Engineer: The target is the Rap1a immunity protein domain-containing protein from Alphaproteobacteria: MTATRSAFAALIGLAGLAAAPSPAGAGDVFLLGDKLYKTCVQDPDFCQGYVSGVADVMFGTEAPILGSRACPKAGTTIGDAAAAAVEWMGKNPKRLKFTAYSVVAVALGESFPCE
The starting binder is an antibody Fv, heavy chain (HC) then light chain (LC): VH: DVQLQESGPSLVKPSQTLSLTCSVTGDSVTKGEWSWIRKFPGNRLEYMGYVYYNIIIFYNPSLKSRISITRDTSKNQYYLDLNSVTTEDTATYYCANDDDDYWGQGTLVTVSA VL: DIVLTQSPATLSVTPGNSVSLSCRASQSVEKLLHWYQQKSHESPRLLIKYATELNSGIPSRFSGSGSGTDFTLSINSVETEDFGMYFCQQDYSAKPTFGGGTKLEIK

Backbone model:
Amino acid sequence: MTATRSAFAALIGLAGLAAAPSPAGAGDVFLLGDKLYKTCVQDPDFCQGYVSGVADVMFGTEAPILGSRACPKAGTTIGDAAAAAVEWMGKNPKRLKFTAYSVVAVALGESFPCE
Amino acid sequence: DVQLQESGPSLVKPSQTLSLTCSVTGDSVTKGEWSWIRKFPGNRLEYMGYVYYNIIIFYNPSLKSRISITRDTSKNQYYLDLNSVTTEDTATYYCANDDDDYWGQGTLVTVSA
Amino acid sequence: DIVLTQSPATLSVTPGNSVSLSCRASQSVEKLLHWYQQKSHESPRLLIKYATELNSGIPSRFSGSGSGTDFTLSINSVETEDFGMYFCQQDYSAKPTFGGGTKLEIK
Repeated sequence: MTATRSAFAALIGLAGLAAAPSPAGAGDVFLLGDKLYKTCVQDPDFCQGYVSGVADVMFGTEAPILGSRACPKAGTTIGDAAAAAVEWMGKNPKRLKFTAYSVVAVALGESFPCE
Repeated sequence: DVQLQESGPSLVKPSQTLSLTCSVTGDSVTKGEWSWIRKFPGNRLEYMGYVYYNIIIFYNPSLKSRISITRDTSKNQYYLDLNSVTTEDTATYYCANDDDDYWGQGTLVTVSA
Repeated sequence: DIVLTQSPATLSVTPGNSVSLSCRASQSVEKLLHWYQQKSHESPRLLIKYATELNSGIPSRFSGSGSGTDFTLSINSVETEDFGMYFCQQDYSAKPTFGGGTKLEIK
């Protein structure tokens, strides 16, 4: 995961040798924003699944788990949320270096602002 | 119409914690990217860290054990704490919003015994 | 870290002449390279974003070109208010970095 942060495998060149892939652990994530964006082009069903998971955390009326809210209009579909996230990622390439869930969270917050 | 203003001490002793405040008007610190950047003598700029939408916090690895960036949304402020300073931390410190290119005036902090 | 190397370190120019400033990245940053101006006693000011986009309110005599590893800031017909420091900055990686700067000074 951190190897996809533009320099993690090469980060070992900053601090040591490149390591074999590690199993997932505390604080690791499976996906960075750049991988999600490319996957959204190739596999729309995966994209909708990923985006809807983040949307459920953000669209709810409970206290925000990710520290940010999104407020969709009535009738917003999973497809609408995924399309909004993909459009946002395409316009914000410098943000794709971050974790996929944080990228989607910001994208949904900006695309579906609360008043 | 967005304005940022740094405040805090201009002189800090070695081994102490440098604490700075960025006061923001005209926009909310809960949106976008809010950063601390410093300029050393000799015109070298260093990105210290940022918070992005309260979701992502980045710290420069060279500062990681010493730096903390926090905010107070009720005051619309964000803060820099840099622990265990040395004379090499003498610099002009800027707060900035990188999405729209707003910078504070900068505040010179001297670390001297 | 992505290292940005700016050249020349100092550029002396008579107002009215045109100049070009170079920034070279140690690895590709695609178009995520930005140019800042900093005059004496002022904060940095963004001139060019994404290698080529002129920032709002910046005079059209400024322009940027390049992608990948080699970038150029051009100033057509330098004016007296243009003297100062110029920095390139990348935010392709999670750690943004600045170049060492080019000082533009009056000849």
Structures and verdicts here are both computed: a prediction model's scoring of the interface, not a laboratory assay, decides what counts as helpful, harmless or harmful.

Engineer: Numbering runs sequentially along each chain. The first variant is HC Y53L + I55L + D98S, two changes in CDR-H2 and one in CDR-H3. What happens?

Analyst: Together they are predicted to be harmless, so the baseline remains the starting design. HC Y53 lies against target V106 and E110 and hydrogen-bonds to E110; L53 keeps only V106. At HC 55, I touches target S102, while L meets L66 instead. HC D98 has a slight contact with target K94, which S98 loses. The binder also settles differently, and HC Y52 loses V106. Leucine cannot replace tyrosine's hydrogen bond, yet the prediction shows no net cost for the group.

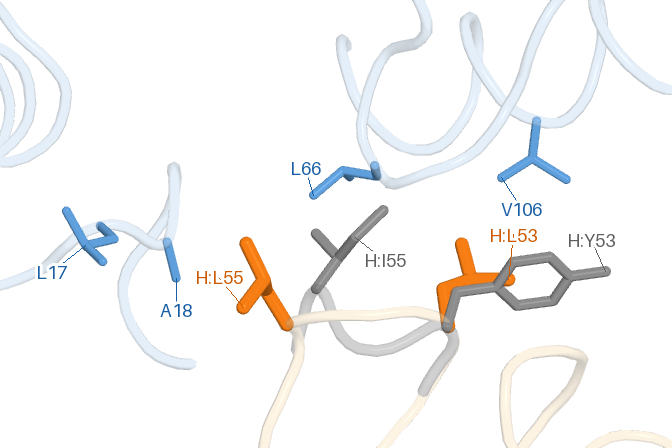
HC I55L and Y53L near target L17, A18, L66 and V106, with the old binder laid onto the new pose; old side chains are gray, new ones orange and target residues blue. These views use one predicted model apiece and draw its polar contacts as dashes; only those that persist from model to model count as bonds in the text.

Engineer: Now a single change in CDR-H2, HC Y52W. Y52 sits against target R95 and V106.

Analyst: This variant is predicted to be helpful, and W52 joins the baseline. The tryptophan reaches W88, R95, F98, S102 and V106 on the target, where the tyrosine met only two of those. The likely reason is size: a larger aromatic surface can cover more of this mostly nonpolar patch. The pose shifts as well, so the side chain may not account for everything.

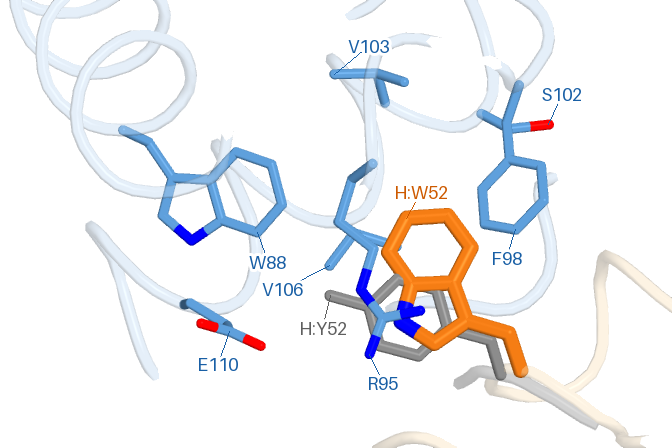
HC Y52W with target W88, R95, F98, S102, V103, V106 and E110.

Engineer: With W52 in place, the next variant is HC N54D + I56A, again in CDR-H2. N54 has only a slight contact with target G67, and I56 rests on F98.

Analyst: The pair is predicted to be helpful, and both changes are carried forward. D54 contacts target L66 and G67, pairs backbone to backbone with L66, and uses its side chain to hydrogen-bond to the backbone of G67. A56 still touches F98 despite being smaller. Nearby, HC Y53 gains G67 and S68, while W52 gives up W88. The new polar contacts at D54 may explain the gain, but the pair doesn't show how much each change contributes.

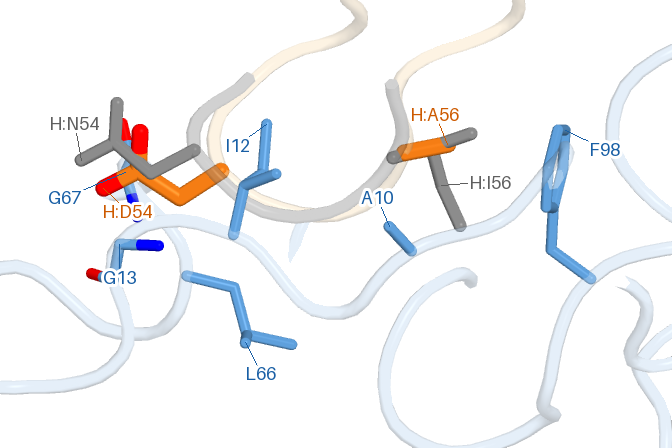
HC N54D and I56A near target A10, I12, G13, L66, G67 and F98, with the old binder laid onto the new pose.

Engineer: What about HC D54S + I55L + A56G, three neighbors in CDR-H2?

Analyst: That combination is predicted to be strongly harmful; the baseline keeps D54, I55 and A56. S54 retains only a slight contact with target G67, losing both hydrogen bonds and the contact with L66. L55 still meets L66 and S102, just as I55 does. G56 loses F98 and has only a slight contact with A24. HC Y53 also leaves G67 and S68, although LC S93 gains a backbone hydrogen bond to K97. The lost contacts at 54 and 56 are the likelier trouble, but the three changes aren't separated.

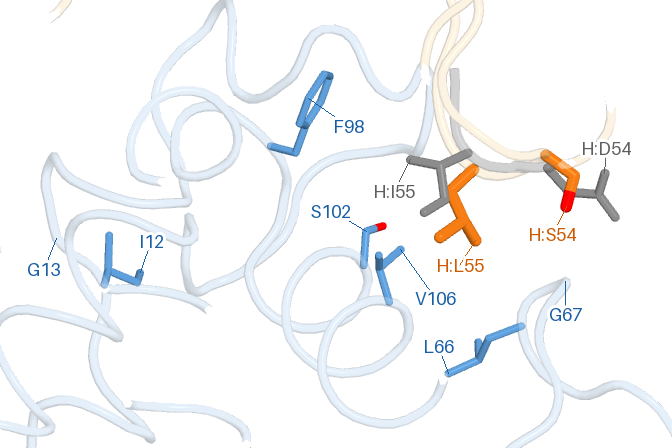
HC I55L and D54S with target I12, G13, L66, G67, F98, S102 and V106.

Engineer: The next variant crosses chains: HC D54N + LC L32W. D54 holds the target's L66–G67 loop, and LC L32, in CDR-L1, rests against P93 and K94.

Analyst: It is predicted to be strongly harmful, and the baseline is unchanged. The model no longer settles on a reliable arrangement, so there are no new contacts to interpret. N54 was present in the starting design, which did have a predicted interface, so asparagine there isn't enough to explain the failure. The variant can't tell us whether W32 is at fault or the combination is.

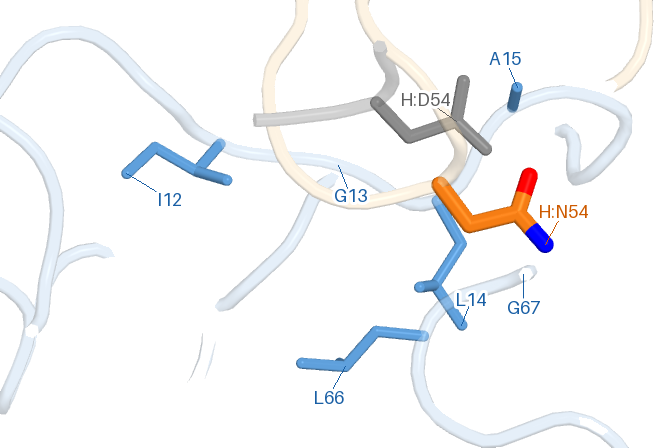
HC D54N with target I12, G13, L14, A15, L66 and G67.

Engineer: Consider HC A56I + LC D91N + Y92I. The first returns HC 56 to its starting residue; the other two are in CDR-L3.

Analyst: Predicted to be harmful, plainly though not drastically, so none of the three is kept. I56 touches target F98 and S102, one residue more than A56. LC N91 keeps the backbone hydrogen bond to K97 but loses D91's contact and salt bridge with K94. LC 92 has only a slight contact with K97 either way. The pose moves too: HC Y53 leaves G67 and S68, and HC D54 loses its backbone pairing with L66. Asparagine has no charge to offer K94, which may contribute, but the cause isn't isolated.

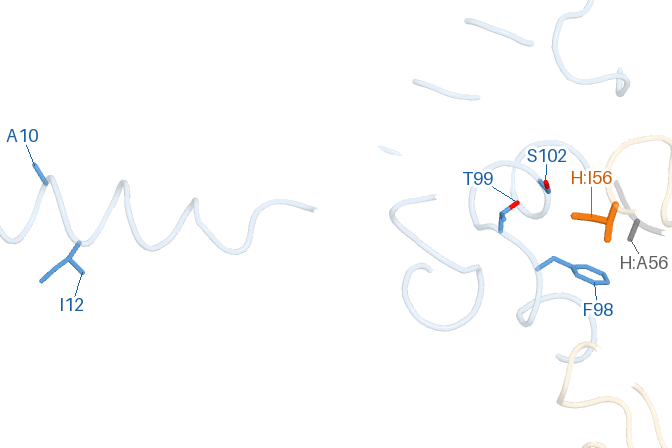
HC A56I with target A10, I12, F98, T99 and S102.

Engineer: Next is HC T30S + W52Y + A56I. T30, in CDR-H1, has a slight contact with target G67; the other two changes restore starting residues.

Analyst: This one is predicted to be strongly harmful, and the baseline stands. Y52 touches the same target residues as W52, namely R95, F98 and V106, and I56 still meets F98. S30 loses its slight contact. The clearer losses are next door: HC Y53 comes away from G67 and S68, and D54's side chain gives up its hydrogen bond to the G67 backbone. Tyrosine's smaller aromatic surface may matter, but the contact list alone doesn't explain so large a drop.

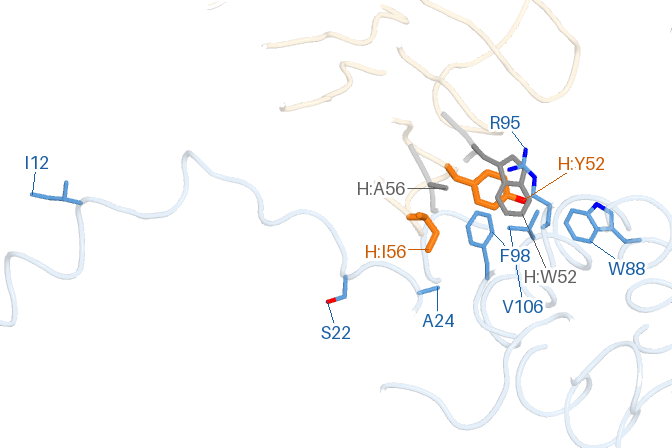
HC W52Y and A56I with target I12, S22, A24, W88, R95, F98 and V106.

Engineer: Then HC D98T + D100E in CDR-H3, joined by LC S93G in CDR-L3. HC D98 and LC S93 have slight contacts with target K94 and K97, and HC D100 has none.

Analyst: Together they are predicted to be helpful, and all three enter the baseline. HC T98 keeps the slight contact with K94, and E100 still touches nothing. LC G93 gains a backbone hydrogen bond to K97, but S93 formed the same bond in two harmful variants, so it is a weak explanation. The pose shifts, and the contacts don't say which change helps.

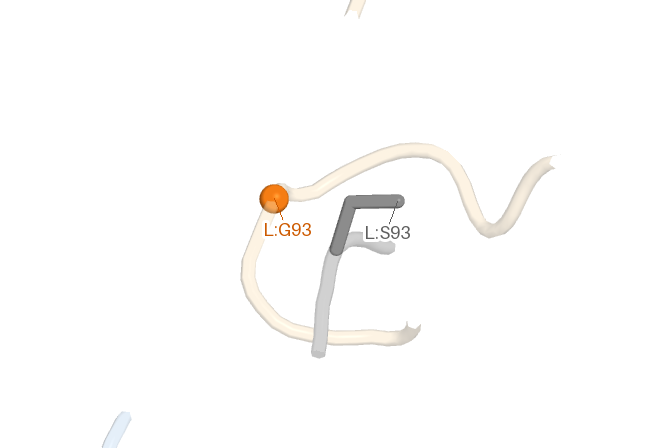
LC S93G, with no target residue close enough to be drawn.

Engineer: How does HC Y53D + LC L32Y fare? HC Y53 now contacts target G67, S68 and V106 and hydrogen-bonds to E110.

Analyst: Predicted to be strongly harmful; Y53 and L32 stay. HC D53 keeps V106 and forms a salt bridge with target R69, but loses the other contacts, including E110. LC Y32 no longer holds P93 and K94. HC D54 also loses its hydrogen bonds to the L66–G67 loop, even as W52 regains W88. An acidic side chain near acidic E110 is a plausible problem, though L32Y may share the blame.

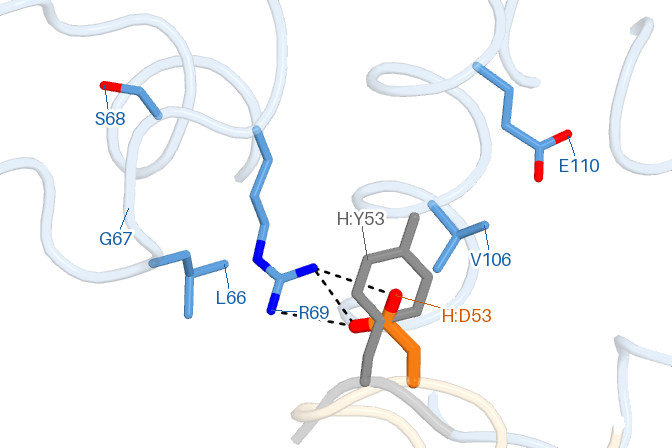
HC Y53D with target L66, G67, S68, R69, V106 and E110.

Engineer: HC W52I, on its own?

Analyst: This single change is predicted to be strongly harmful, so W52 remains. W52 rests on target R95, F98 and V106; with I52, the model finds no dependable placement. Isoleucine is nonpolar but smaller and not aromatic, which probably leaves too little surface here.

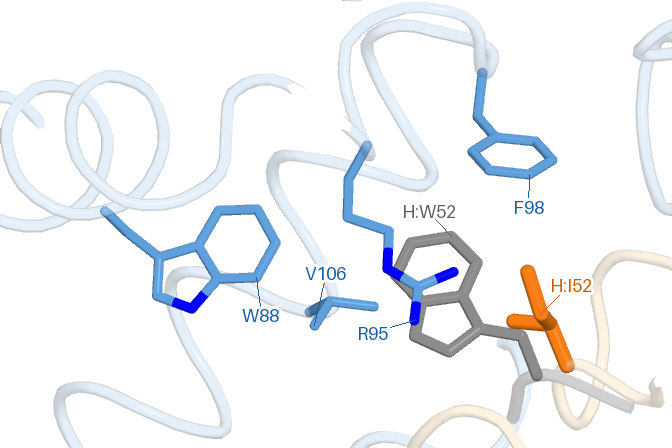
HC W52I, laid onto the earlier design's pose, with target W88, R95, F98 and V106.

Engineer: And LC A94N, in CDR-L3, where A94 has no lasting contact with the target?

Analyst: It is predicted to be harmless, and the baseline keeps A94. N94 gains only a slight contact with target K97, which probably adds little.

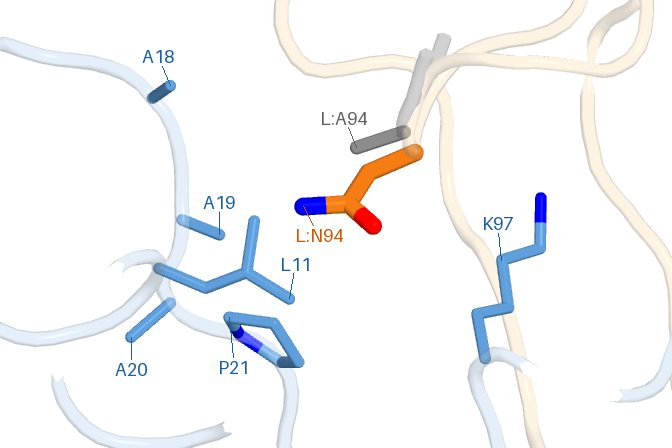
LC A94N with target L11, A18, A19, A20, P21 and K97.

Engineer: HC Y53H, alone, keeps a ring at that position.

Analyst: Even so, it is predicted to be strongly harmful, and Y53 stays. H53 touches only target V106, losing G67, S68 and the hydrogen bond to E110. D54's side chain also loses its bond to the G67 backbone. HC E33 gains a salt bridge with K94, which doesn't rescue the variant. Histidine's smaller ring probably covers less of the surface.

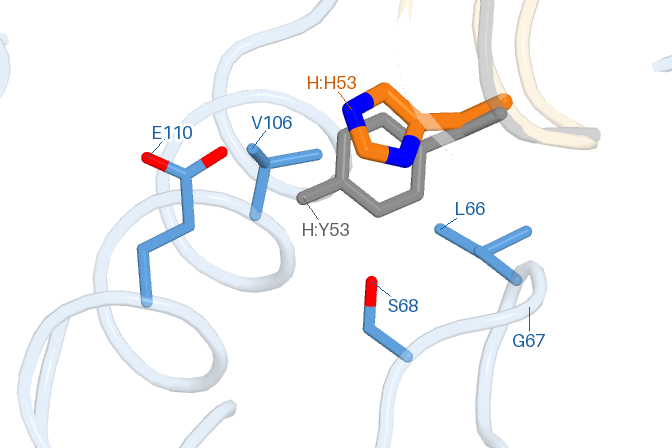
HC Y53H with target L66, G67, S68, V106 and E110.

Engineer: LC N55Q, in CDR-L2?

Analyst: Predicted to be harmless, with N55 retained. Neither residue touches the target, which fits the result. The pose shifts, and HC E33 again gains a salt bridge with K94, without a predicted benefit.

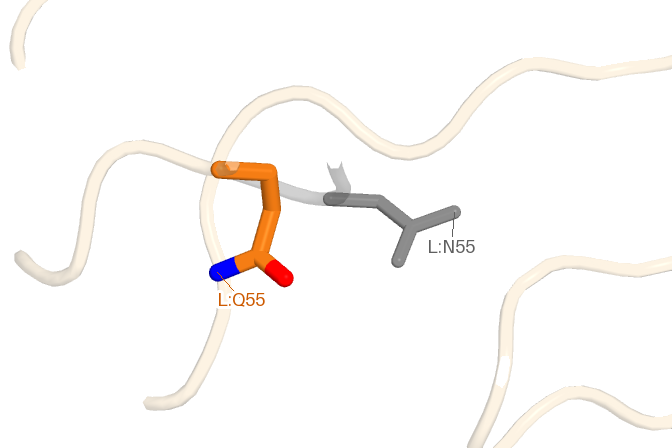
LC N55Q, with no target residue close enough to be drawn.

Engineer: Now HC D99F + LC Y50G + Y92D. HC D99 forms salt bridges with target K94 and R95, LC Y50 rests on P93 and K94, and LC Y92 has a slight contact with K97.

Analyst: The trio is predicted to be strongly harmful, so the baseline is unchanged. The model gives no reliable arrangement. Phenylalanine can't supply D99's negative charge and glycine has no side chain to replace Y50's, so either loss could matter; the variant doesn't separate them.

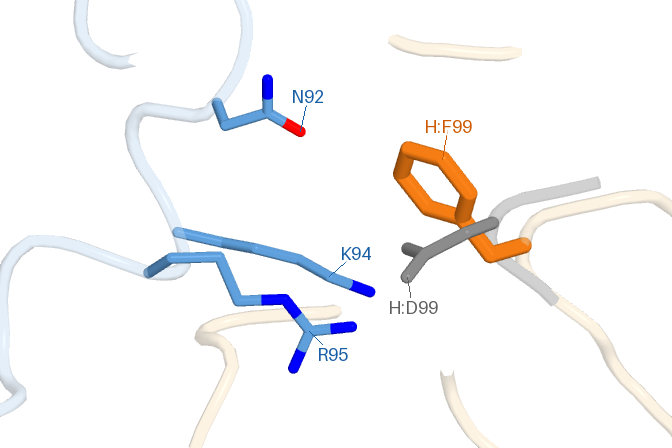
HC D99F with target N92, K94 and R95.

Engineer: And LC P96L, in CDR-L3?

Analyst: This is predicted to be harmless, and P96 stays. Neither residue touches the target. The backbone hydrogen bonds from LC D91 and G93 to K97 disappear, which suggests that those bonds aren't decisive.

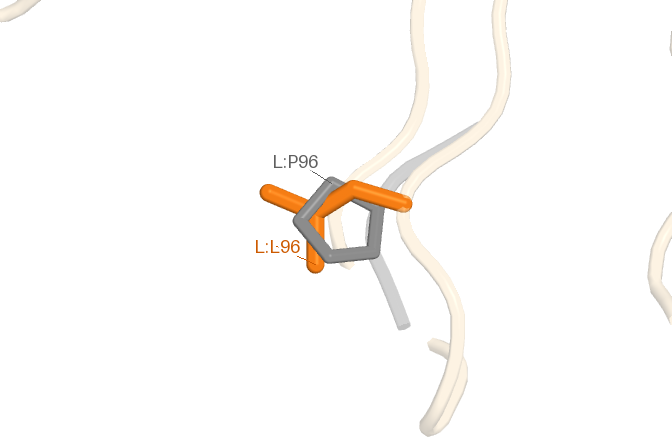
LC P96L, with no target residue close enough to be drawn.

Engineer: Which design is best overall, and what does this target want?

Analyst: The best is the baseline with HC Y52W, N54D, I56A, D98T and D100E plus LC S93G, predicted to be far better than the start: VH: DVQLQESGPSLVKPSQTLSLTCSVTGDSVTKGEWSWIRKFPGNRLEYMGYVWYDIAIFYNPSLKSRISITRDTSKNQYYLDLNSVTTEDTATYYCANTDEDYWGQGTLVTVSA VL: DIVLTQSPATLSVTPGNSVSLSCRASQSVEKLLHWYQQKSHESPRLLIKYATELNSGIPSRFSGSGSGTDFTLSINSVETEDFGMYFCQQDYGAKPTFGGGTKLEIK

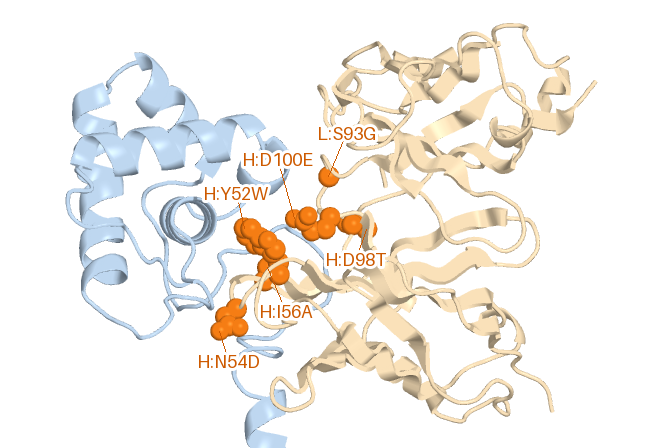
The whole final complex, target pale blue and binder pale orange, with side chains that differ from the start as orange spheres.

Analyst: The predictions favor a heavy chain that does most of the work through CDR-H2. Position 52 wants a large aromatic: W beats Y, and I fails, each as a single change. Position 53 favors Y, which spans G67, S68 and V106 and bonds to E110. H fails there alone and D fails in company, though L was harmless within a group in the starting design.

D at 54 suits the L66–G67 loop, and small A at 56 suits F98, but neither was tested alone. At 55, I and L make similar contacts in the later design, and neither is clearly better.

Around the target's basic K94 and R95, acidic side chains make sense: HC E33 and D99, and LC D91. E33 was never varied, and the other two were changed only in groups. LC L32 and Y50 add contact at P93 and K94, with the same caution. LC 55, 94 and 96 tolerate the single changes tried.

So the predictions advise against shrinking the aromatics at HC 52 and 53, and urge caution about removing acids that face K94 and R95 or disturbing D54's hold on the loop.